Side-chain preferences of an antibody Fv directed at a bacterial transcriptional regulator

The target, a bacterial transcriptional regulator, has the sequence: MPEITRFYGIVIKMYFGDHLPPHFHAIYGEYVGMFNINTLEMIEGDLPKRAREMIIEWASKYQNELLDIWESQKFIRLPGLE

The starting Fv has the sequence: VH: QVQLQESGPGLVKPSETLSLTCTVSGFSVSDYNWHWVRQAPGKGLEWLGVIDRKGKTHYNTPFTSRLTISVDTSKNQFSLKLSSVTAADTAVYYCARIGHGGFGHWGQGTLVTVSS VL: EIVLTQSPDFQSVTPKEKVTITCRASQSVGNGLHWYQQKPDQSPKLLIKHISTLLSGIPSRFSGSGSGTDFTLTINSLEAEDAATYYCQQTSSYTVTFGQGTKLEIK

Backbone model:
């Protein structure tokens, strides 16, 4: 279960062999959310508003890289949010 | 080089089960998600469903009661079974894999005719 | 289900003309919108991924644009070999859907 990055207590993970749409999971303490890579919307789960905002900011910056990881099935770590 | 090749009977009788196999070369079938798409003569493309690397399937809504997609890792193949066929199921059937964001890898397609 | 509606269904065109094909999604698909070319008796061929990114080997006369729900495929100077049926596709949902297709013929 590869970790793509982490920042500010948020852990970003991707699971290969998973269903469409292309997605990643964000874990923040007890909270877990699933985000659509194409739309950048949270499609399942629950996260505090501030965590969701940081995740969306990060994902918008690395959206192309996230799609490349999803498509290639090759785990590559990405920079965190600064 | 990824290659996908559909195989199976080209003629199926109404009410019977359509069965096709896609043979994968260049990659392990257990490493990717695999899709089936069909195209009735003179019509558009219709997505049927997918099987993921964990063996979980997701089917297009009209097919949920009739469609089964499965994987045979020993033969590096995945398969489609569509039960209770009618003439409306006459189509070219394609296997496909996601690459480059969309379906970057397609089989050549195989025509299946449903007729008495 | 996300429905993709293309326009026009059919267009007869002269070589060298600019061709525009539209695709409208029933809900936002973000950048999960792709374009295919299909010639008779052939498998579909992916032309453009993620709205506007041309695949390697695709002529630069092809371009894609749009956002959200409204997307366009453009052929800036039609070549005879571009006579084909074109499909948009979305991969932003749990299910995949295609537009109904747009057939281009050469006059």
């Amino acid at each position: 279960m590869p970790e793509i990055t982490r920042f500010y207590g948020i852990v970003i993970k991707m699971y290969f062999g998973d269903h469409l749409p292309p997605h990643f999971h964000a874990i923040y303490g007890e909270y877990v959310g699933m985000f659509n890579i194409n739309t950048l919307e949270m499609i399942e789960g629950d996260l505090p508003k501030r965590a969701r905002e940081m995740i969306i900011e990060w994902a918008s910056k690395y959206q192309n890289e996230l799609l490349d990881i999803w498509e290639s099935q090759k785990f590559i770590r990405l920079p965190g949010l600064e | 080089q990824v290659q996908l090749q559909e195989s199976g009977p080209g003629l199926v009788k109404p009410s019977e089960t359509l069965s096709l196999t896609c043979t994968v070369s260049g990659f392990s079938v257990s490493d990717y998600n695999w899709h089936w798409v069909r195209q009735a003569p003179g019509k558009g493309l219709e997505w049927l469903g997918v099987i993921d690397r964990k063996g979980k399937t997701h089917y297009n809504t009209p097919f949920t009661s009739r469609l089964t997609i499965s994987v045979d890792t020993s033969k590096n193949q995945f398969s489609l079974k569509l039960s209770s066929v009618t003439a409306a199921d006459t189509a070219v059937y394609y296997c496909a894999r996601i690459g480059h964001g969309g379906f970057g890898h397609w089989g050549q397609g195989t025509l299946v005719t449903v007729s008495s | 289900e996300i429905v993709l509606t293309q326009s026009p269904d059919f267009q007869s065109v002269t070589p060298k003309e600019k061709v525009t094909i539209t695709c409208r999604a029933s809900q936002s698909v973000g950048n999960g919108l792709h374009w295919y070319q299909q010639k008779p008796d052939q498998s579909p061929k992916l032309l453009i991924k993620h709205i506007s990114t041309l695949l390697s080997g695709i002529p630069s006369r092809f371009s894609g644009s749009g956002s959200g729900t409204d997307f366009t495929l453009t052929i800036n100077s039609l070549e005879a070999e571009d006579a084909a049926t074109y499909y948009c596709q979305q991969t932003s949902s749990y299910t995949v859907t295609f537009g109904q297709g747009t057939k281009l013929e050469i006059k």

HC and LC denote the antibody's heavy and light chains, and numbering is sequential along each chain. The site comprises a target loop from F16 to P22, strand and loop residues between M34 and E44, and a helical face from Q63 to E71, followed by Q73. Initially, the HC meets target G17, D18, E71 and Q73, while the LC meets H19 to P21, N36, N38 and L67. All structures and binding outcomes here come from computation rather than experiment. Each step modifies, and is compared with, the best design so far.

The first step is HC I98L + HC G101D + LC S92M. Beforehand, HC I98 grazes target L20, the HC G101 backbone hydrogen-bonds to target E71, and LC S92 bonds to target N36 and N38. The variant's predicted affinity sinks far below that of the start. No reliable complex is modelled, and the loss cannot be assigned to one mutation.

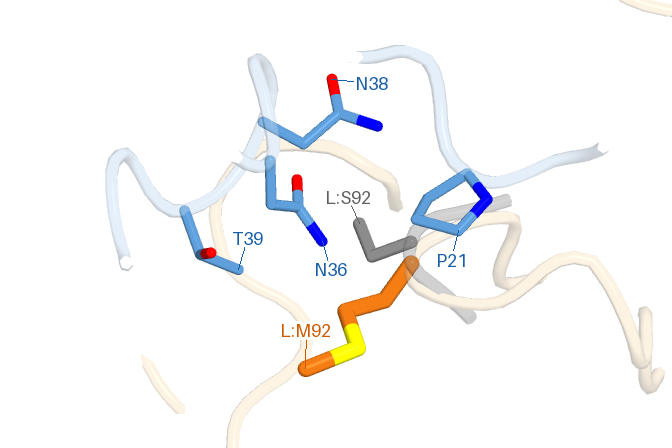
LC S92M is overlaid on the earlier pose, with the old side chain gray, the new one orange, and target P21, N36, N38 and T39 blue. Only one of the repeated predictions is pictured each time, with dashes for its possible hydrogen bonds; a bond that most other predictions lack is treated as absent in the text.

LC G32I replaces a CDR-L1 glycine that just reaches target N38. The predicted result is a severe setback. The model finds no convincing placement, perhaps because a branched side chain cannot fit here.

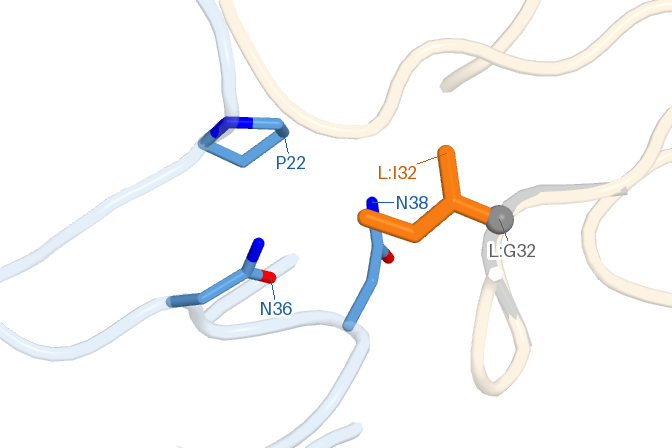
LC G32I is overlaid on the earlier pose beside target P22, N36 and N38.

LC G30N alters a nearby glycine that skims target N38 and T39. On evaluation, it greatly hurts modelled binding. No dependable pose emerges; the loop may need glycine's small size or backbone freedom.

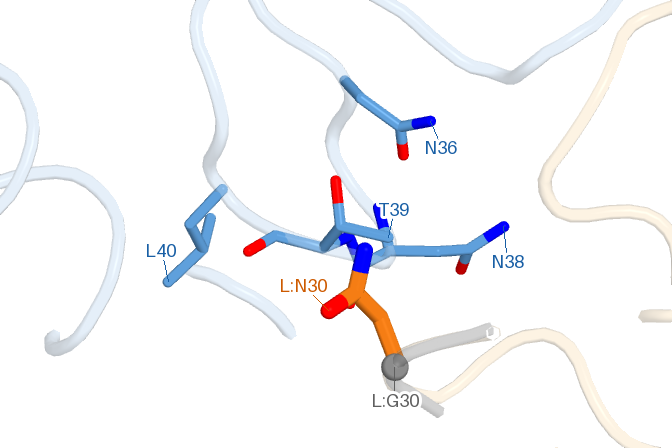
LC G30N is superimposed on the earlier pose near target N38 and T39.

LC S92T adds a methyl group to the CDR-L3 serine that rests against target N38 and bonds to both it and N36. Scoring predicts much poorer binding. The complex is no longer placed with confidence, suggesting little room for branching even when a hydroxyl remains.

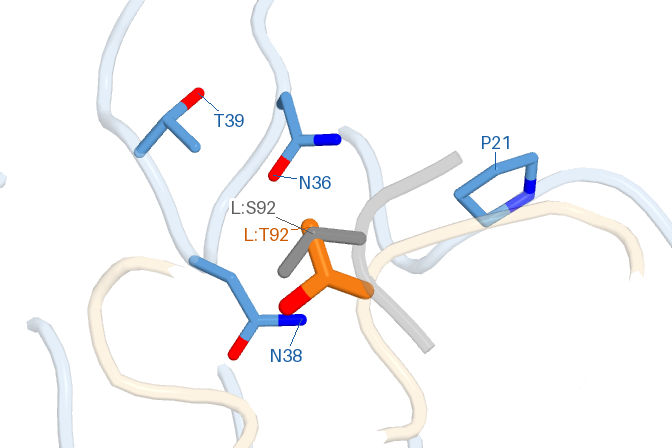
LC S92T is shown with target P21, N36, N38 and T39.

HC H58Y changes a CDR-H2 histidine with no consistent target contact. The variant is predicted to be a far better binder and becomes the best design so far. The tyrosine packs against target H19, plausibly because its larger ring spans a gap that histidine leaves. Elsewhere, HC R53 trades its bond to target Q73 for one to the F16 backbone, HC H100 and F103 meet target W70 and E71 respectively, and HC D52 stops packing against target G17.

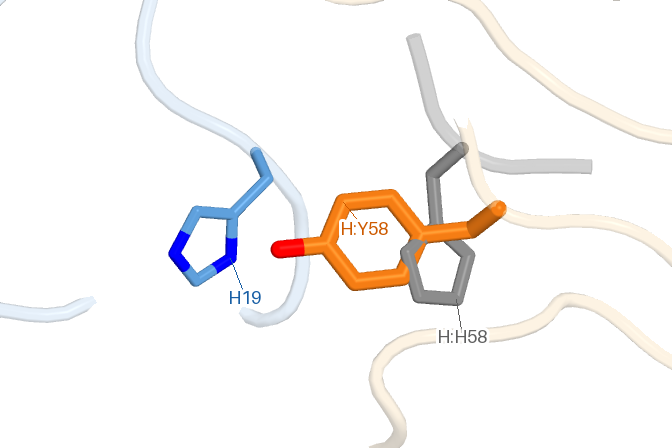
HC H58Y is shown with target H19.

LC V29T puts a hydroxyl on a residue at the fringe of target N38 and T39. Following this mutation, the modelled complex shows impaired binding. Those faint contacts persist and LC N31 gains a bond to target Q63, but HC F103 loses its packing against target E71. Valine's hydrophobicity may help hold CDR-L1 in shape.

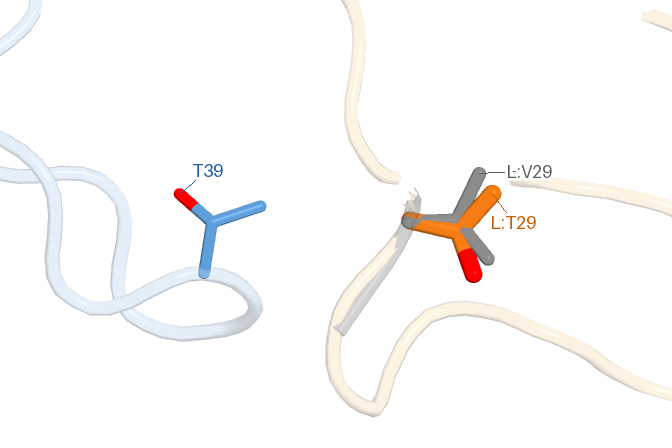
LC V29T is shown beside target T39.

LC H50F replaces the CDR-L2 histidine lying against target L67. The variant's expected affinity falls far below the best design so far. Phenylalanine still meets L67, but HC H100 and F103 lose their packing, although the former gains a backbone bond to target E71. A ring alone seems insufficient, so histidine's polarity or smaller size may matter.

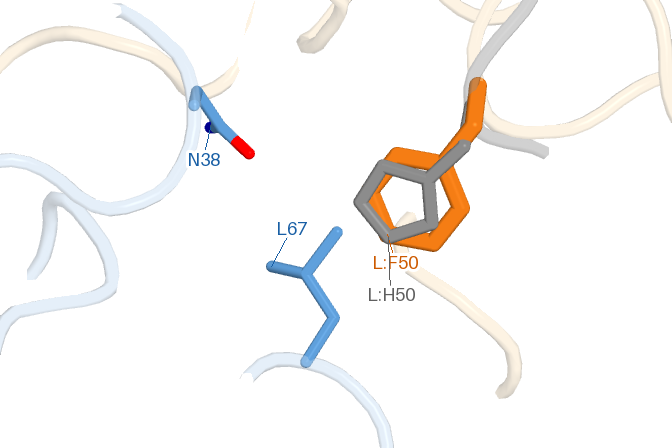
LC H50F is shown with target N38 and L67.

LC G32S places a small polar side chain on the glycine bordering target N38. In the prediction, this is a large setback. As with isoleucine, no trustworthy complex results, which suggests that even a small side chain is unwelcome.

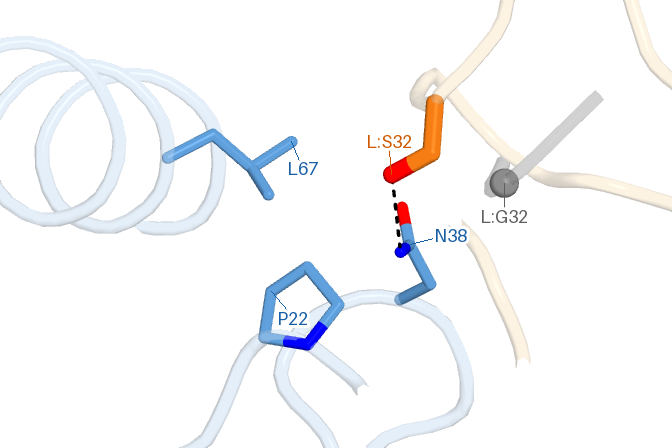
LC G32S is shown with target P22, N38 and L67.

HC H100Y changes the CDR-H3 histidine resting on target W70. On evaluation, it neither helps nor hurts predicted binding appreciably, and it is not retained. Tyrosine instead contacts target G17 and Q73, apparently an even exchange.

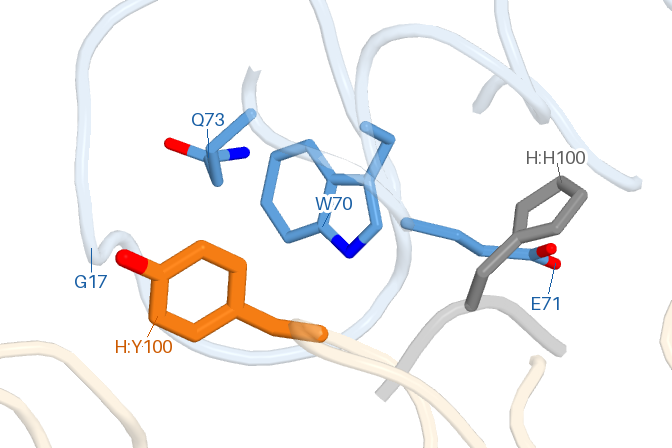
HC H100Y is shown near target G17, W70, E71 and Q73, with the old binder overlaid on the new pose.

HC K54R + HC G99H + HC H100L alters the same histidine, together with a lysine grazing target Y15 and a glycine grazing target L20 and W70. Scoring predicts poorer binding. HC R54 forms a salt bridge with target D18 and HC I98 settles against target L20, but HC H99 finds no stable partner, HC L100 only brushes target E71, and HC F103 loses its packing there. The CDR-H3 losses may outweigh the gains, though no mutation is isolated.

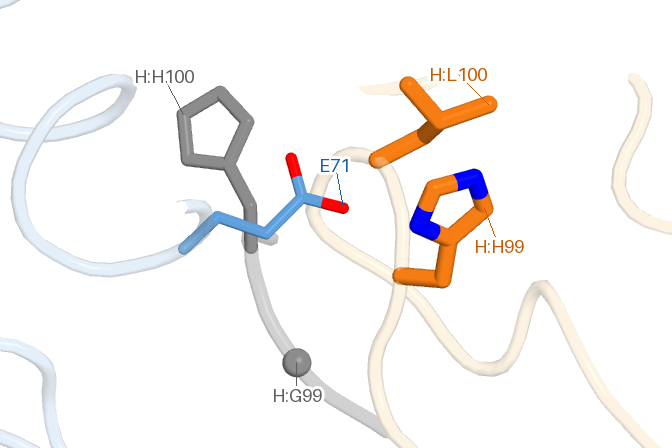
HC G99H + HC H100L is shown near target E71, with the old binder overlaid on the new pose.

The next step is HC D31N + HC N33S + LC N31R. Beforehand, HC D31 skims target G17 and Q73, HC N33 bonds to the target D18 backbone, and LC N31 shares a backbone hydrogen bond with target N38. The variant is predicted to be a better binder, and all three mutations are carried forward. HC N31 remains peripheral, while HC S33 bonds to the backbones of both target G17 and D18. LC R31 keeps its backbone bond, hydrogen-bonds to target N64 and lies against L67. CDR-H3 gains packing on target L20 but loses it on W70 and E71. Serine's compactness and arginine's reach may both help, but their contributions cannot be separated.

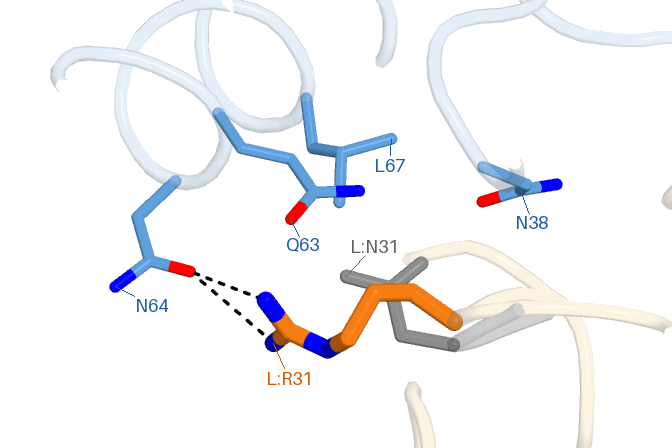
LC N31R is shown with target N38, Q63, N64 and L67.

LC S93Y enlarges a serine in slight contact with target L20 and P21. Following the change, the complex shows weaker computed binding. Tyrosine adds only a glancing contact with target T39, while HC Y32 loses packing on target Q73 and HC R53 loses some contacts with target F16 and G17. The added bulk may shift the whole Fv.

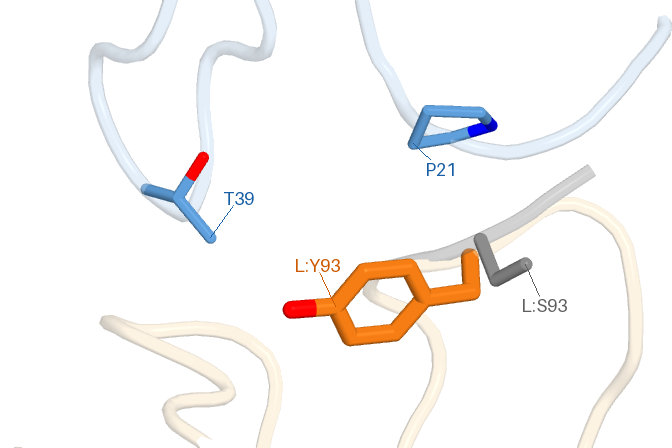
LC S93Y is shown with target P21 and T39.

HC R53Y replaces an arginine that lies against target F16 and G17 and bonds to both backbones. Predicted affinity drops below the best design so far. Tyrosine packs against target G17 and D18 without either hydrogen bond, so the flexible, hydrogen-donating arginine probably suits this exposed backbone better.

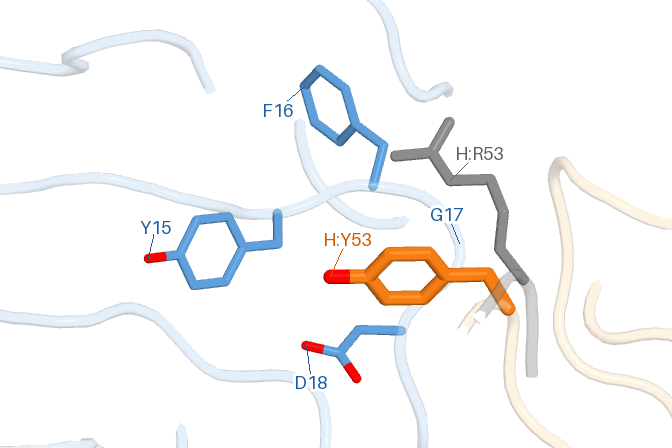
HC R53Y is shown with target Y15, F16, G17 and D18.

LC G32D + LC S92R + LC Y94W changes the glycine and serine beside target N38, along with a tyrosine that contacts target H19, P21 and M34 and bonds to E44. The computed result is a major setback. No credible pose is obtained. This agrees with the single mutations at LC 32 and 92, and leaves the effect of tryptophan unknown.

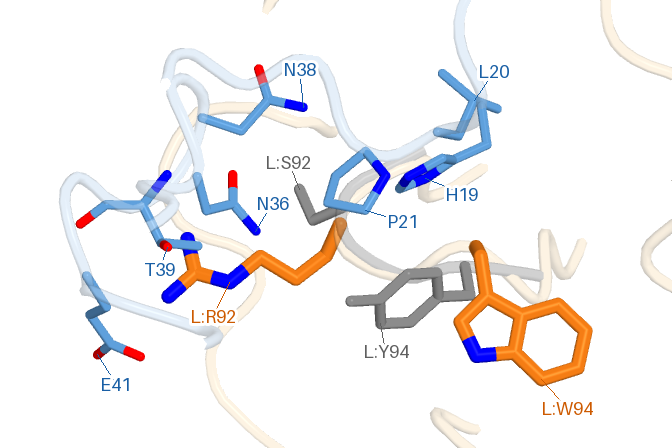
LC S92R + LC Y94W is overlaid on the earlier pose near target H19, P21, N36 and N38.

LC S92A removes the hydroxyl from the serine bonded to target N36 and N38. On evaluation, it sharply hurts predicted binding. The backbone bond to N36 survives, but the N38 bond disappears, as does that between HC S33 and target D18. Taken with threonine, this suggests that the position needs a hydroxyl without extra bulk.

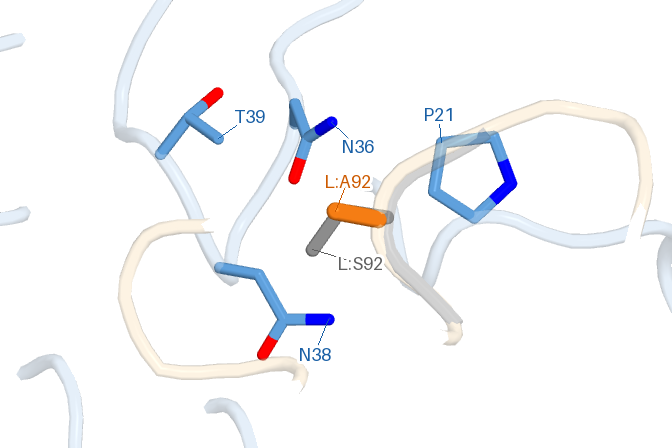
LC S92A is shown with target P21, N36, N38 and T39.

LC R31L replaces the arginine contacting target N38, N64 and L67. Scoring predicts essentially unchanged binding, and arginine stays. Leucine keeps the backbone bond to N38 and packs against target Q63 and L67, which may offset the lost N64 bond. A positive charge appears unnecessary here.

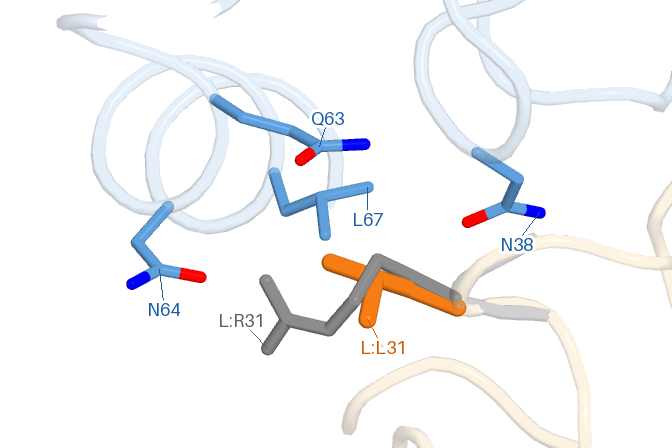
LC R31L is shown with target N38, Q63, N64 and L67.

HC Y32D substitutes a short acidic residue for the CDR-H1 tyrosine leaning on target Q73. Following this mutation, the modelled complex shows improved binding, and the change is kept. Aspartate hydrogen-bonds to Q73, while HC R53 loses its packing on target F16. A carboxylate plausibly complements glutamine better than an aromatic ring does.

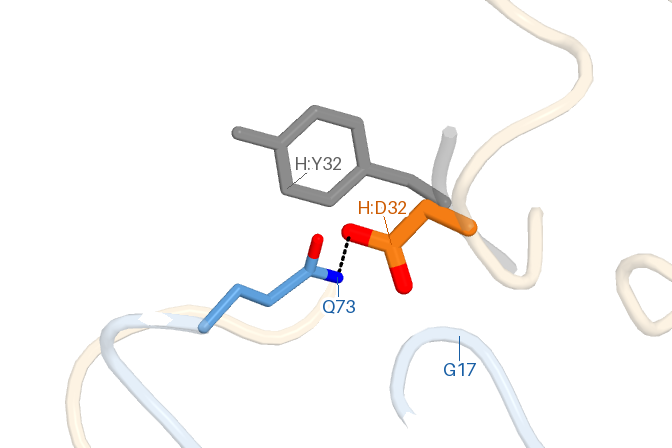
HC Y32D is shown with target G17 and Q73.

The best design overall carries HC D31N + HC Y32D + HC N33S + HC H58Y + LC N31R. Its interface is confidently modelled, and its predicted binding is far better than that of the start.

Its sequence is: VH: QVQLQESGPGLVKPSETLSLTCTVSGFSVSNDSWHWVRQAPGKGLEWLGVIDRKGKTYYNTPFTSRLTISVDTSKNQFSLKLSSVTAADTAVYYCARIGHGGFGHWGQGTLVTVSS VL: EIVLTQSPDFQSVTPKEKVTITCRASQSVGRGLHWYQQKPDQSPKLLIKHISTLLSGIPSRFSGSGSGTDFTLTINSLEAEDAATYYCQQTSSYTVTFGQGTKLEIK

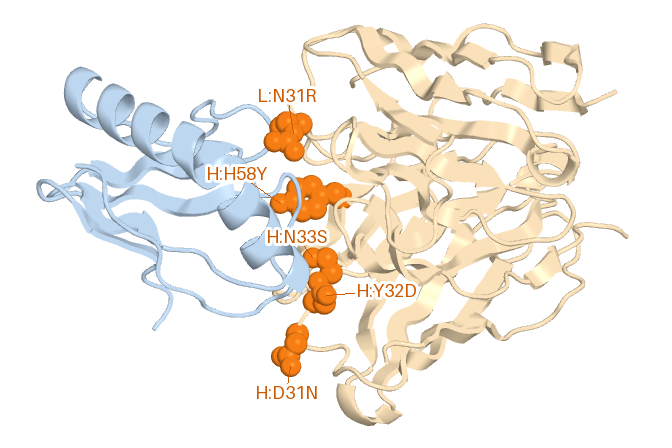
The final complex is shown with the target pale blue, the binder pale orange and the side chains that differ from the start as orange spheres.

Along the target's F16 to P22 loop, the predictions favor hydrogen-bond donors for the exposed backbone, as at HC S33 and R53, and tyrosines against target H19, at HC 58 and LC 94. HC Y58 provides the largest predicted gain from a single mutation. Target Q73 is better served by aspartate than tyrosine at HC 32. On the helix, histidine is preferred to phenylalanine at LC 50, where it contacts target L67 and, in the final model, bonds to E71; LC 31 accepts arginine or leucine. That model also pairs HC K54 with target D18 and LC K49 with target E71 in salt bridges.

The region facing target N38 is the least forgiving. There the predictions favor glycines at LC 30 and 32, valine at LC 29 and serine at LC 92. They argue against enlarging those glycines, adding bulk at LC 92 or 93, or removing the LC 92 hydroxyl.